The target is a TetR/AcrR family transcriptional regulator from a Saprospiraceae bacterium.

Target sequence: MKTRERIVEVAIRLFNAEGINAVGVREIARTLGISPGNLSYHFPRKEDLLVEMLTRVTAGNDRHFQKFREGRPSCESFLQVMEQVFRNQYRYRGIFLAQEEMRRIFREFYDYRAVEKRRKDFLREFFSDLVVAGELKAEAGELAFLGAFTGFLGRFWILEAFFTQDDRSEDEAVRHYLGMLAWQLHLLATEAGKKGLEKYLLYLQA

Starting binder sequence: MSEIEREIRKIMNFLDFAEELLKKFAKNNDPEDSDDIDWLRDDIEFFKAFMEKRQKILEKRREEERRR

In silico complex, binder last:
């Protein structure tokens, strides 16, 4: 594994365990057994490392959505993709829990508003595709809700999980929030869409 | 129906959490963030209204079933 990748992997682990504000670049270098100068060659500032991690989260989520767009759209496949998205976010939970620090990064170093807008529009188009595919029966207001709520849930679910739910595993947390999406889709699903949703809900409970 | 109603309550709890979080942000934050906070607050109001409408529909169905 290249040194740049090793730095990111150690940073993920330390940020998840101790929180972003408690972990400095010198601690990351010490944990990896490299000099501070070697670390700063790859990431001159902590902000550069945080932007790299956020870029990786975004790229990973985009890859999961791309795979979905290449397949046949269904309520079941949407939840399968969202499970992968939530697990990808969970891997980087340290940065999602550091709301104040990340807002500065969004403001100064990363156009997060553009990313969120693109994501919201993409999700709305996807739910429209489910209507065309015969999976959902939904009007414009319901499609707007699904797109916006899915994005909002993705932004805040880790915060709620960690502030309100003690000792839950990753699987338990993911199940809780995917259940919210599954049942909102179920209310709007055709019989074809419900068949896939109910199969997925059984899988989640297993 | 109790599964759907339980999930609506989970969503309402989640939205209450998010609303309290945003109040905290508004208190402690730079004025430059105020548009983002207002946008998120509008979304929460939209989501709550949507969930309350669904709750009322489900309550009506249960009352009609009890009358049979």
């Amino acid at each position: 594994m290249k040194t740049r990748e090793r730095i990111v992997e150690v940073a993920i682990r330390l940020f998840n365990a101790e929180g972003i504000n408690a972990v400095g670049v010198r601690e990351i270098a010490r944990t990896l057994g490299i000099s501070p100068g070697n670390l700063s060659y790859h990431f001159p500032r902590k902000e550069d490392l945080l932007v790299e991690m956020l870029t990786r989260v975004t790229a990973g989520n985009d890859r999961h959505f791309q795979k979905f767009r290449e397949g046949r759209p269904s309520c079941e496949s949407f939840l399968q993709v969202m499970e992968q998205v939530f697990r990808n976010q969970y891997r980087y939970r340290g940065i999602f829990l550091a709301q104040e620090e990340m807002r500065r990064i969004f403001r100064e170093f990363y156009d997060y508003r553009a990313v969120e807008k693109r994501r919201k529009d993409f999700l709305r188009e996807f739910f429209s595709d489910l209507v065309v595919a015969g999976e959902l029966k939904a009007e414009a207001g319901e499609l707007a809700f699904l797109g916006a709520f899915t994005g909002f849930l993705g932004r805040f679910w880790i915060l709620e999980a960690f502030f309100t739910q003690d000792d839950r595993s990753e699987d338990e947390a993911v199940r809780h929030y995917l259940g919210m999406l599954a049942w909102q889709l179920h209310l709007l699903a055709t019989e074809a869409g419900k068949k896939g949703l109910e199969k997925y809900l059984l899988y989640l409970q297993a | 129906m109790s599964e759907i109603e339980r999930e609506i309550r989970k969503i309402m709890n989640f939205l209450d959490f998010a609303e309290e979080l945003l109040k905290k942000f508004a208190k402690n934050n730079d004025p430059e963030d105020s548009d983002d906070i207002d946008w998120l607050r509008d979304d929460i109001e939209f989501f709550k209204a949507f969930m309350e409408k669904r709750q009322k529909i489900l309550e009506k169905r249960r009352e009609e079933e009890r009358r049979r």

All structures and outcomes below are computed predictions, and none has been confirmed by experiment.

## Design 1: E3D

The E3D mutation gives essentially no change in predicted affinity. In the binder's first helix, Asp3 rests against target Trp183 as Glu3 does, so the extra methylene appears dispensable. The starting binder remains the parent sequence.

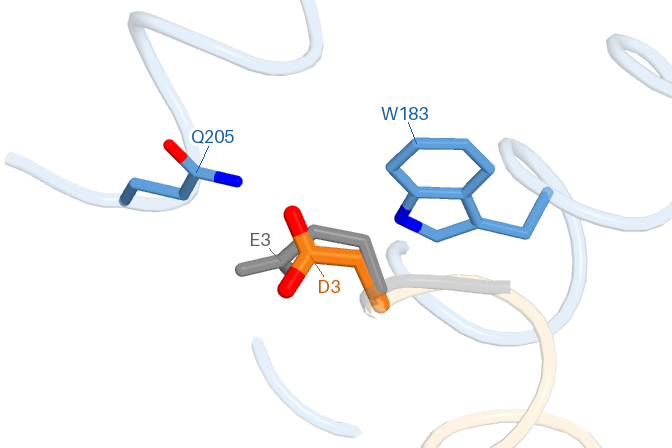
E3D beside target Trp183 and Gln205, with the old side chain gray, the new one orange and target residues blue. In every panel, a dashed line is a polar contact in that particular model; some don't hold up in repeat predictions, and the text doesn't count them.

## Design 2: F46N

The F46N variant is predicted to bind less strongly than the parent sequence. Phe46, in the second helix, lies against target Phe145, whereas Asn46 finds no lasting partner, and some contacts elsewhere lapse. A small polar amide may suit this aromatic neighbor poorly. The mutation is dropped.

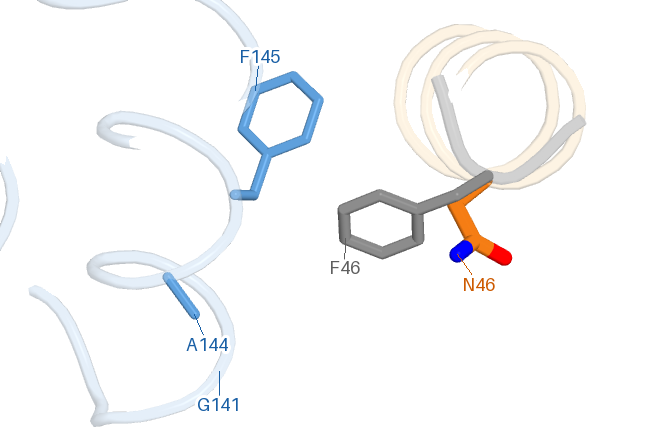
F46N near target Gly141, Ala144 and Phe145.

## Design 3: E7S

For E7S, the computed consequence is a gain in binding. Ser7, in the first helix, still touches target Trp183 but lacks the glutamate's hydrogen bond to the backbone of target Met180. The contacts do not explain the gain, although removing a charge from largely nonpolar surroundings could help. This design becomes the parent sequence.

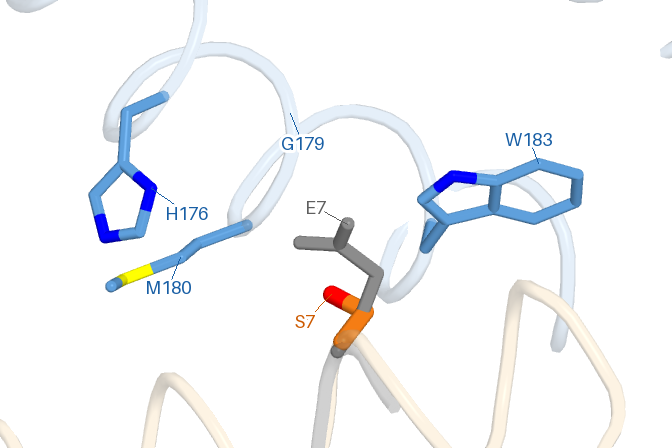
E7S with target His176, Gly179, Met180 and Trp183.

## Design 4: I4Y

Introducing I4Y is expected to leave an about equally good binder. Tyr4 preserves the isoleucine's packing against target Trp183 and Leu187 and adds a hydrogen bond to target His186. The added contact brings no clear benefit, and Ile4 stays.

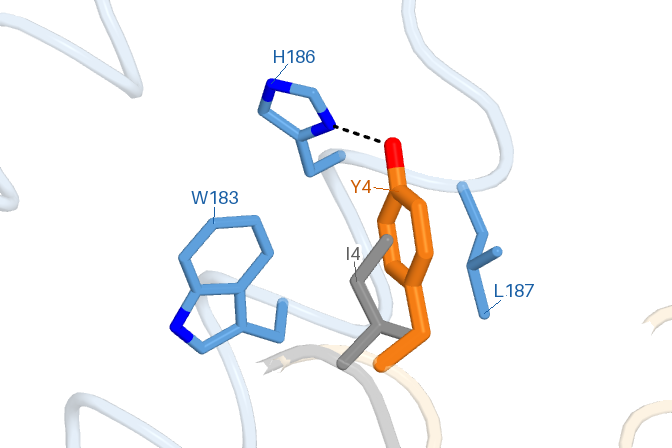
I4Y with target Trp183, His186 and Leu187.

## Design 5: E3Q, F17K and D30Y

Together, E3Q, F17K and D30Y cause a large loss in predicted affinity. Gln3 adds a hydrogen bond to target Gln205, but Lys17 gives up the phenylalanine's contact with target Leu159, and Tyr30, in the loop, forfeits a salt bridge to target Arg107. Exchanging a first-helix aromatic for a charge is a plausible cause, though untested alone. None is kept.

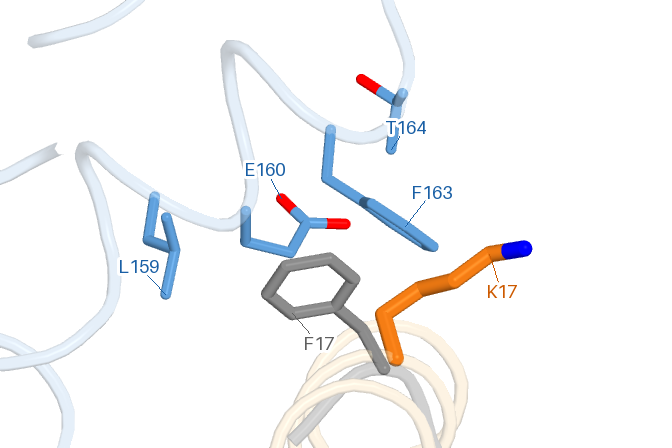
F17K with target Leu159, Glu160, Phe163 and Thr164.

## Design 6: D33Y, D43S and R54E

The variant carrying D33Y, D43S and R54E is modelled to bind about as strongly as the parent sequence. The three positions lose their salt bridges, to target Arg103 and Arg107, Lys120, and Glu142 respectively. Tyr33 still touches target Arg103, Ser43 meets target Phe152, and Glu54 reaches target Gln184 and Leu187. The bridges seem either minor or offset by the new contacts. The parent sequence stands.

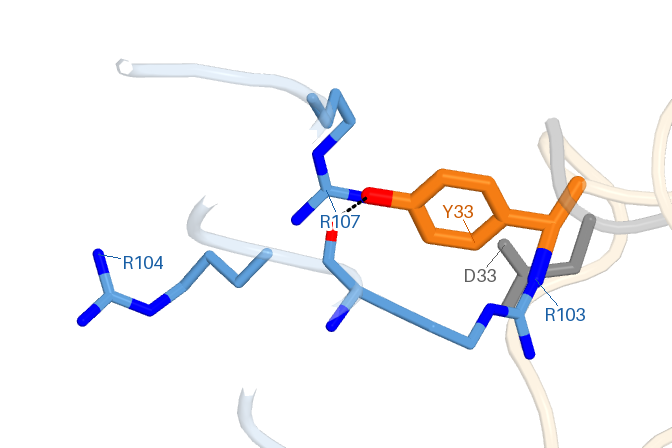
D33Y near target Arg103, Arg104 and Arg107.

## Design 7: L40Y

L40Y makes little difference to predicted complex formation. Like the leucine, Tyr40 in the second helix sits against target Phe152 and Phe156, and it also hydrogen-bonds to target Glu116 and Arg155. The site evidently has room for a ring, but Leu40 is retained.

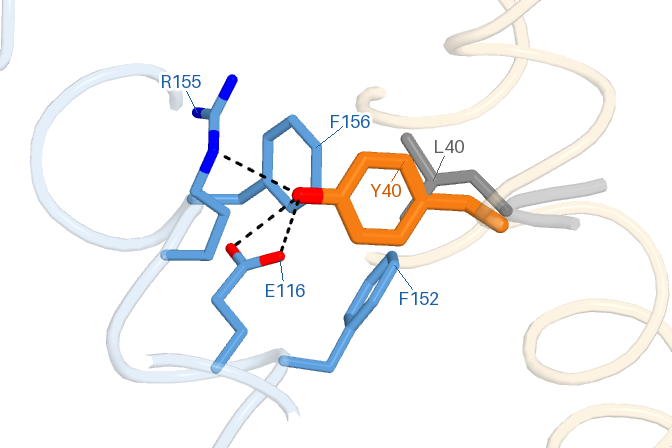
L40Y among target Glu116, Phe152, Arg155 and Phe156.

## Design 8: E32I, F47Y and L58K

Swapping in E32I, F47Y and L58K is expected to yield a much weaker binder. Phe47, in the second helix, nestles among target Phe145, Ala148, Phe149 and Phe152; Tyr47 keeps only Phe145 of these and meets target Gln184. Ile32 trades a salt bridge to target Arg107 for packing, while position 58 stays off the interface. Disruption of the aromatic cluster is a likely contributor, and all three are discarded.

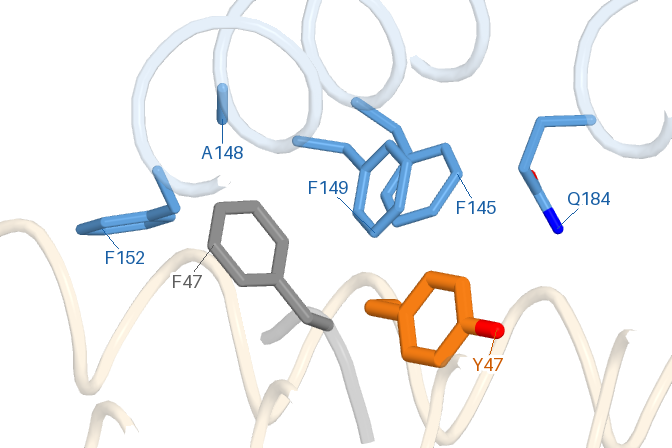
F47Y with target Phe145, Ala148, Phe149, Phe152 and Gln184.

## Design 9: I4Y, S7Y and L40R

Combining I4Y, S7Y and L40R sharply lowers predicted affinity. Arg40 pairs with target Glu116 but loses target Phe152 and brings its positive charge near target Arg155. Tyr7 adds bulk against target Gly179 and Met180. Since I4Y is neutral alone, suspicion falls on the other two mutations. The design is set aside.

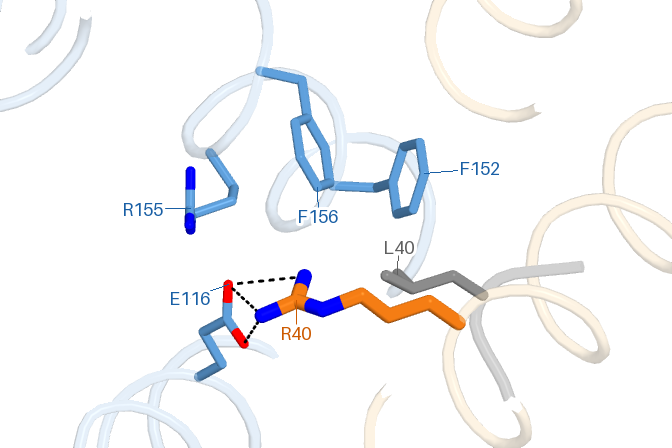
L40R with target Glu116, Phe152, Arg155 and Phe156.

## Design 10: L15K, L21M and D36E

With L15K, L21M and D36E, the binder is predicted to bind far less strongly. Leu15 only grazes target Phe152, and Lys15 loses even that. Met21 shifts from target Phe156 to Leu159, and Glu36 moves its salt bridge from target Arg113 to Arg155. These modest changes do not readily explain so large a loss. The parent sequence is unchanged.

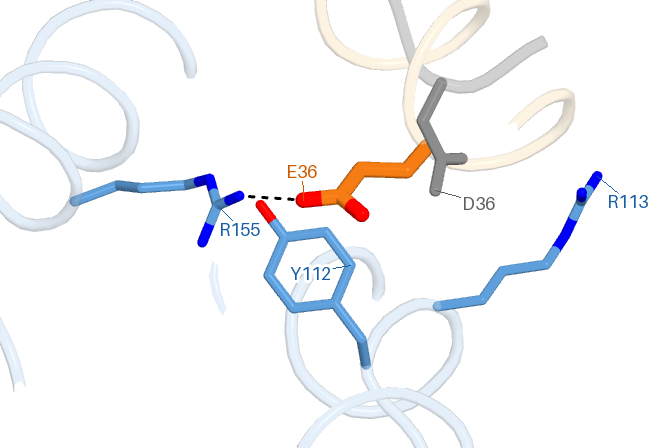
D36E near target Tyr112, Arg113 and Arg155.

## Design 11: F46L

F46L has no appreciable consequence for computed binding. Leu46 loses the contact with target Phe145, as Asn46 does, so that contact alone cannot account for the asparagine's penalty. Leucine's greater helix propensity may explain the difference. Phe46 remains.

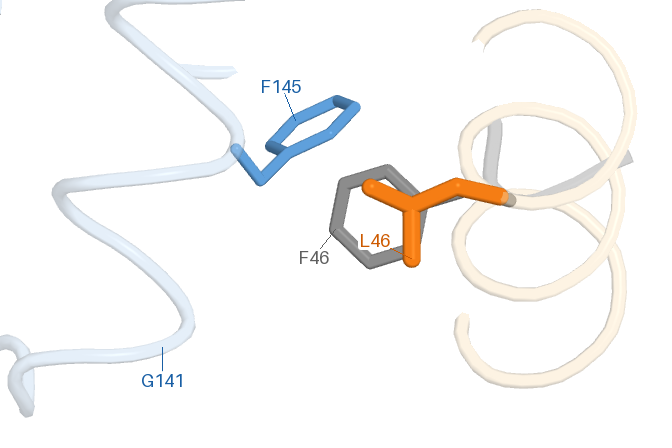
F46L near target Gly141 and Phe145.

## Design 12: P31N, F50Y and R54Q

Introducing P31N, F50Y and R54Q is expected to produce a stronger binder. Loop position 31 has no stable target contact before or after, and Tyr50 packs against target Glu142 and Phe145 as phenylalanine does. Gln54 exchanges the arginine's salt bridge to target Glu142 for a hydrogen bond to target Gln184 and packing against Leu187. Glu54 makes the same contacts in design 6 without a net gain, so no single mutation can be credited. All three enter the parent sequence.

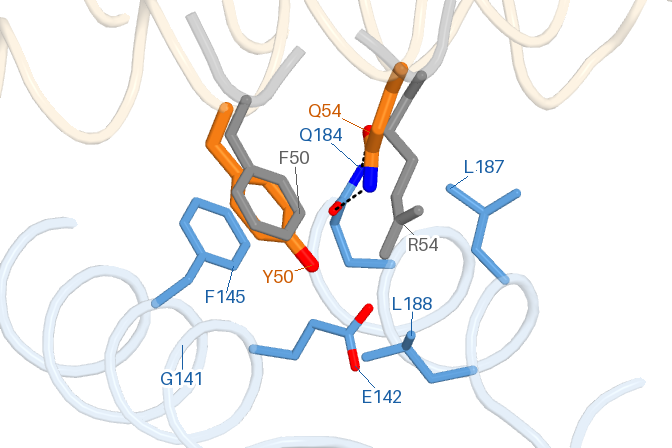
F50Y and R54Q with target Glu142, Phe145, Gln184 and Leu187.

## Design 13: L21M, D43Q and F47H

L21M, D43Q and F47H bring a large drop in predicted affinity. His47 retains only target Phe145 from the aromatic cluster, Gln43 loses the salt bridge to target Lys120, and the binder shifts on the target. Met21 keeps the leucine's contacts and adds target Phe163. Because design 6 tolerates losing the same bridge, the smaller, more polar ring at 47 is the likelier cause. None is carried forward.

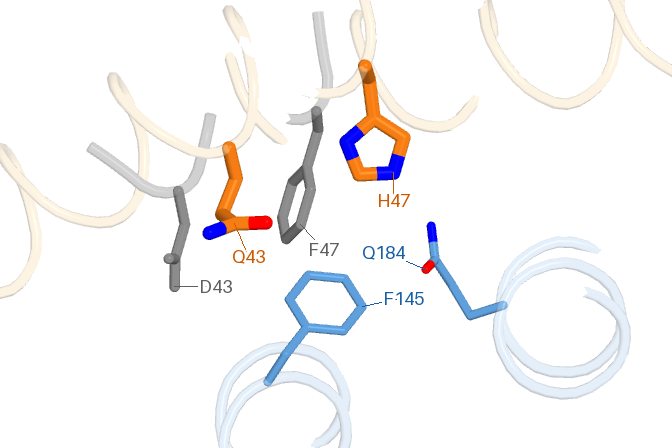
F47H and D43Q with target Phe145 and Gln184, the old binder superimposed on the new pose.

## Design 14: I4L, F25H and F47Y

The I4L, F25H and F47Y variant is modelled to bind less strongly than the parent sequence. Leu4 preserves the isoleucine's contacts. His25, late in the first helix, only brushes target Gln99 and Arg103, where Phe25 packs against both and Glu100. This time Tyr47 stays in its cluster and hydrogen-bonds to the backbone of target Ala148, so the loss may reflect looser packing at 25, the cost of burying a hydroxyl, or both. The mutations are dropped.

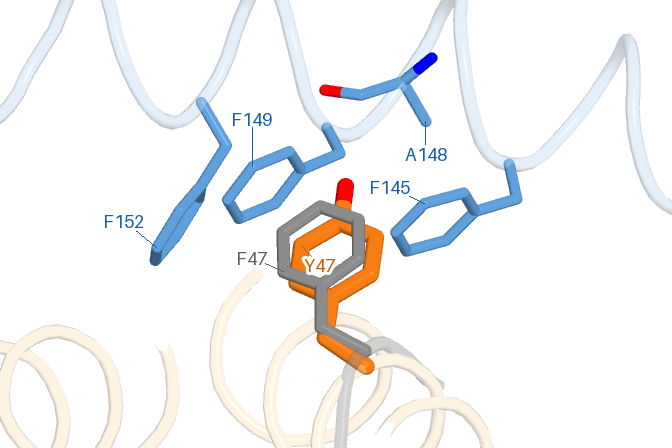
F47Y among target Phe145, Ala148, Phe149 and Phe152.

## Design 15: F25Y, L40W and F46R

F25Y, L40W and F46R leave predicted complex formation about the same. Trp40 keeps target Phe152 and Phe156, adds Gly151 and Arg155, and hydrogen-bonds to target Tyr112. Tyr25 retains only target Gln99, and Arg46 leaves target Ala144 and Phe145 to lie near the like-charged Lys120. Gains and losses may cancel, and the parent sequence stands.

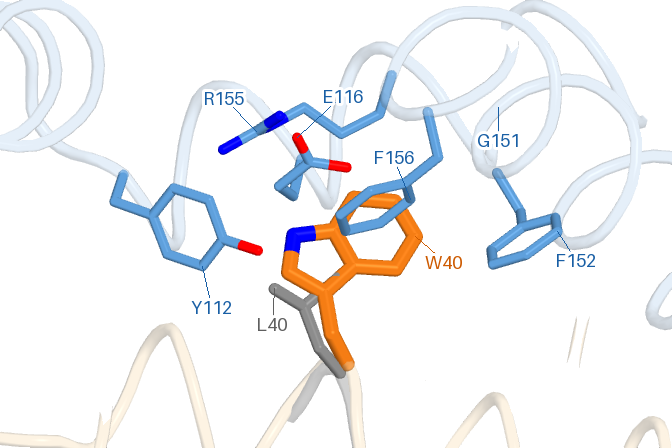
L40W with target Tyr112, Phe152, Arg155 and Phe156.

## Design 16: I11E, E32F and I37P

Swapping in I11E, E32F and I37P is expected to leave a weaker binder. Glu11 keeps the isoleucine's neighbors, target Phe149, Met180 and Gln184, and hydrogen-bonds to the last, but places a charge in a mostly nonpolar site. Phe32 loses the salt bridge to target Arg107, while Pro37 loses contact with target Arg103 and may distort the second helix. Any of these could contribute, and none is kept.

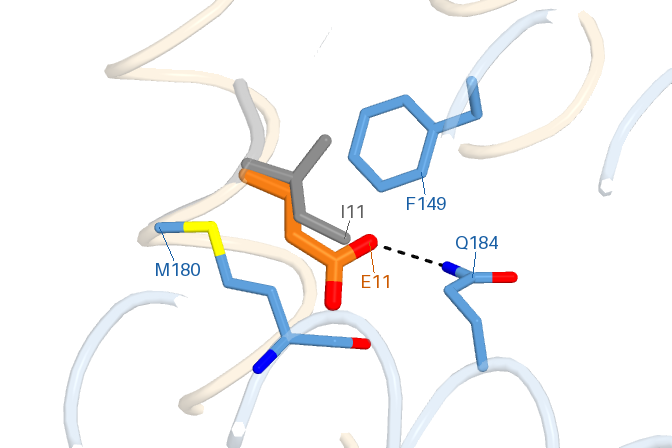
I11E with target Phe149, Met180 and Gln184.

## The resulting design

The best design overall is design 12, which carries E7S, P31N, F50Y and R54Q. It has a confidently modelled interface and is predicted to bind more strongly than the starting binder.

Final sequence: MSEIERSIRKIMNFLDFAEELLKKFAKNNDNEDSDDIDWLRDDIEFFKAYMEKQQKILEKRREEERRR

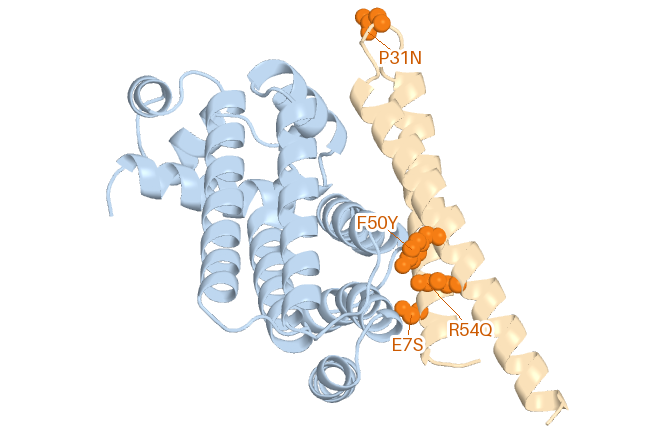
The final complex, with the target pale blue, the binder pale orange and the side chains that differ from the start as orange spheres.

The predictions favor a nonpolar binder face covering target Phe145, Phe149, Phe152 and Phe156. Binder Phe14, never mutated, and Phe47 contact this surface most extensively, supported by Ile11, Phe17, Leu21 and Leu40. Position 40 also accommodates large aromatics, and position 46 accepts leucine but not asparagine. Around this core, the predictions prefer serine to glutamate at 7, beside target Trp183, and favor Tyr50 and Gln54 in combination with Asn31. Acidic residues in and just after the loop complement target Arg103, Arg107 and Arg113, although some salt bridges appear expendable.

The substitutions to avoid are charges at 11, 15, 17 and 40 and polar rings at 47, with the caveat that each appears only alongside other mutations. Across these designs, preserving the hydrophobic core appears to matter more to predicted affinity than adding hydrogen bonds at its edge.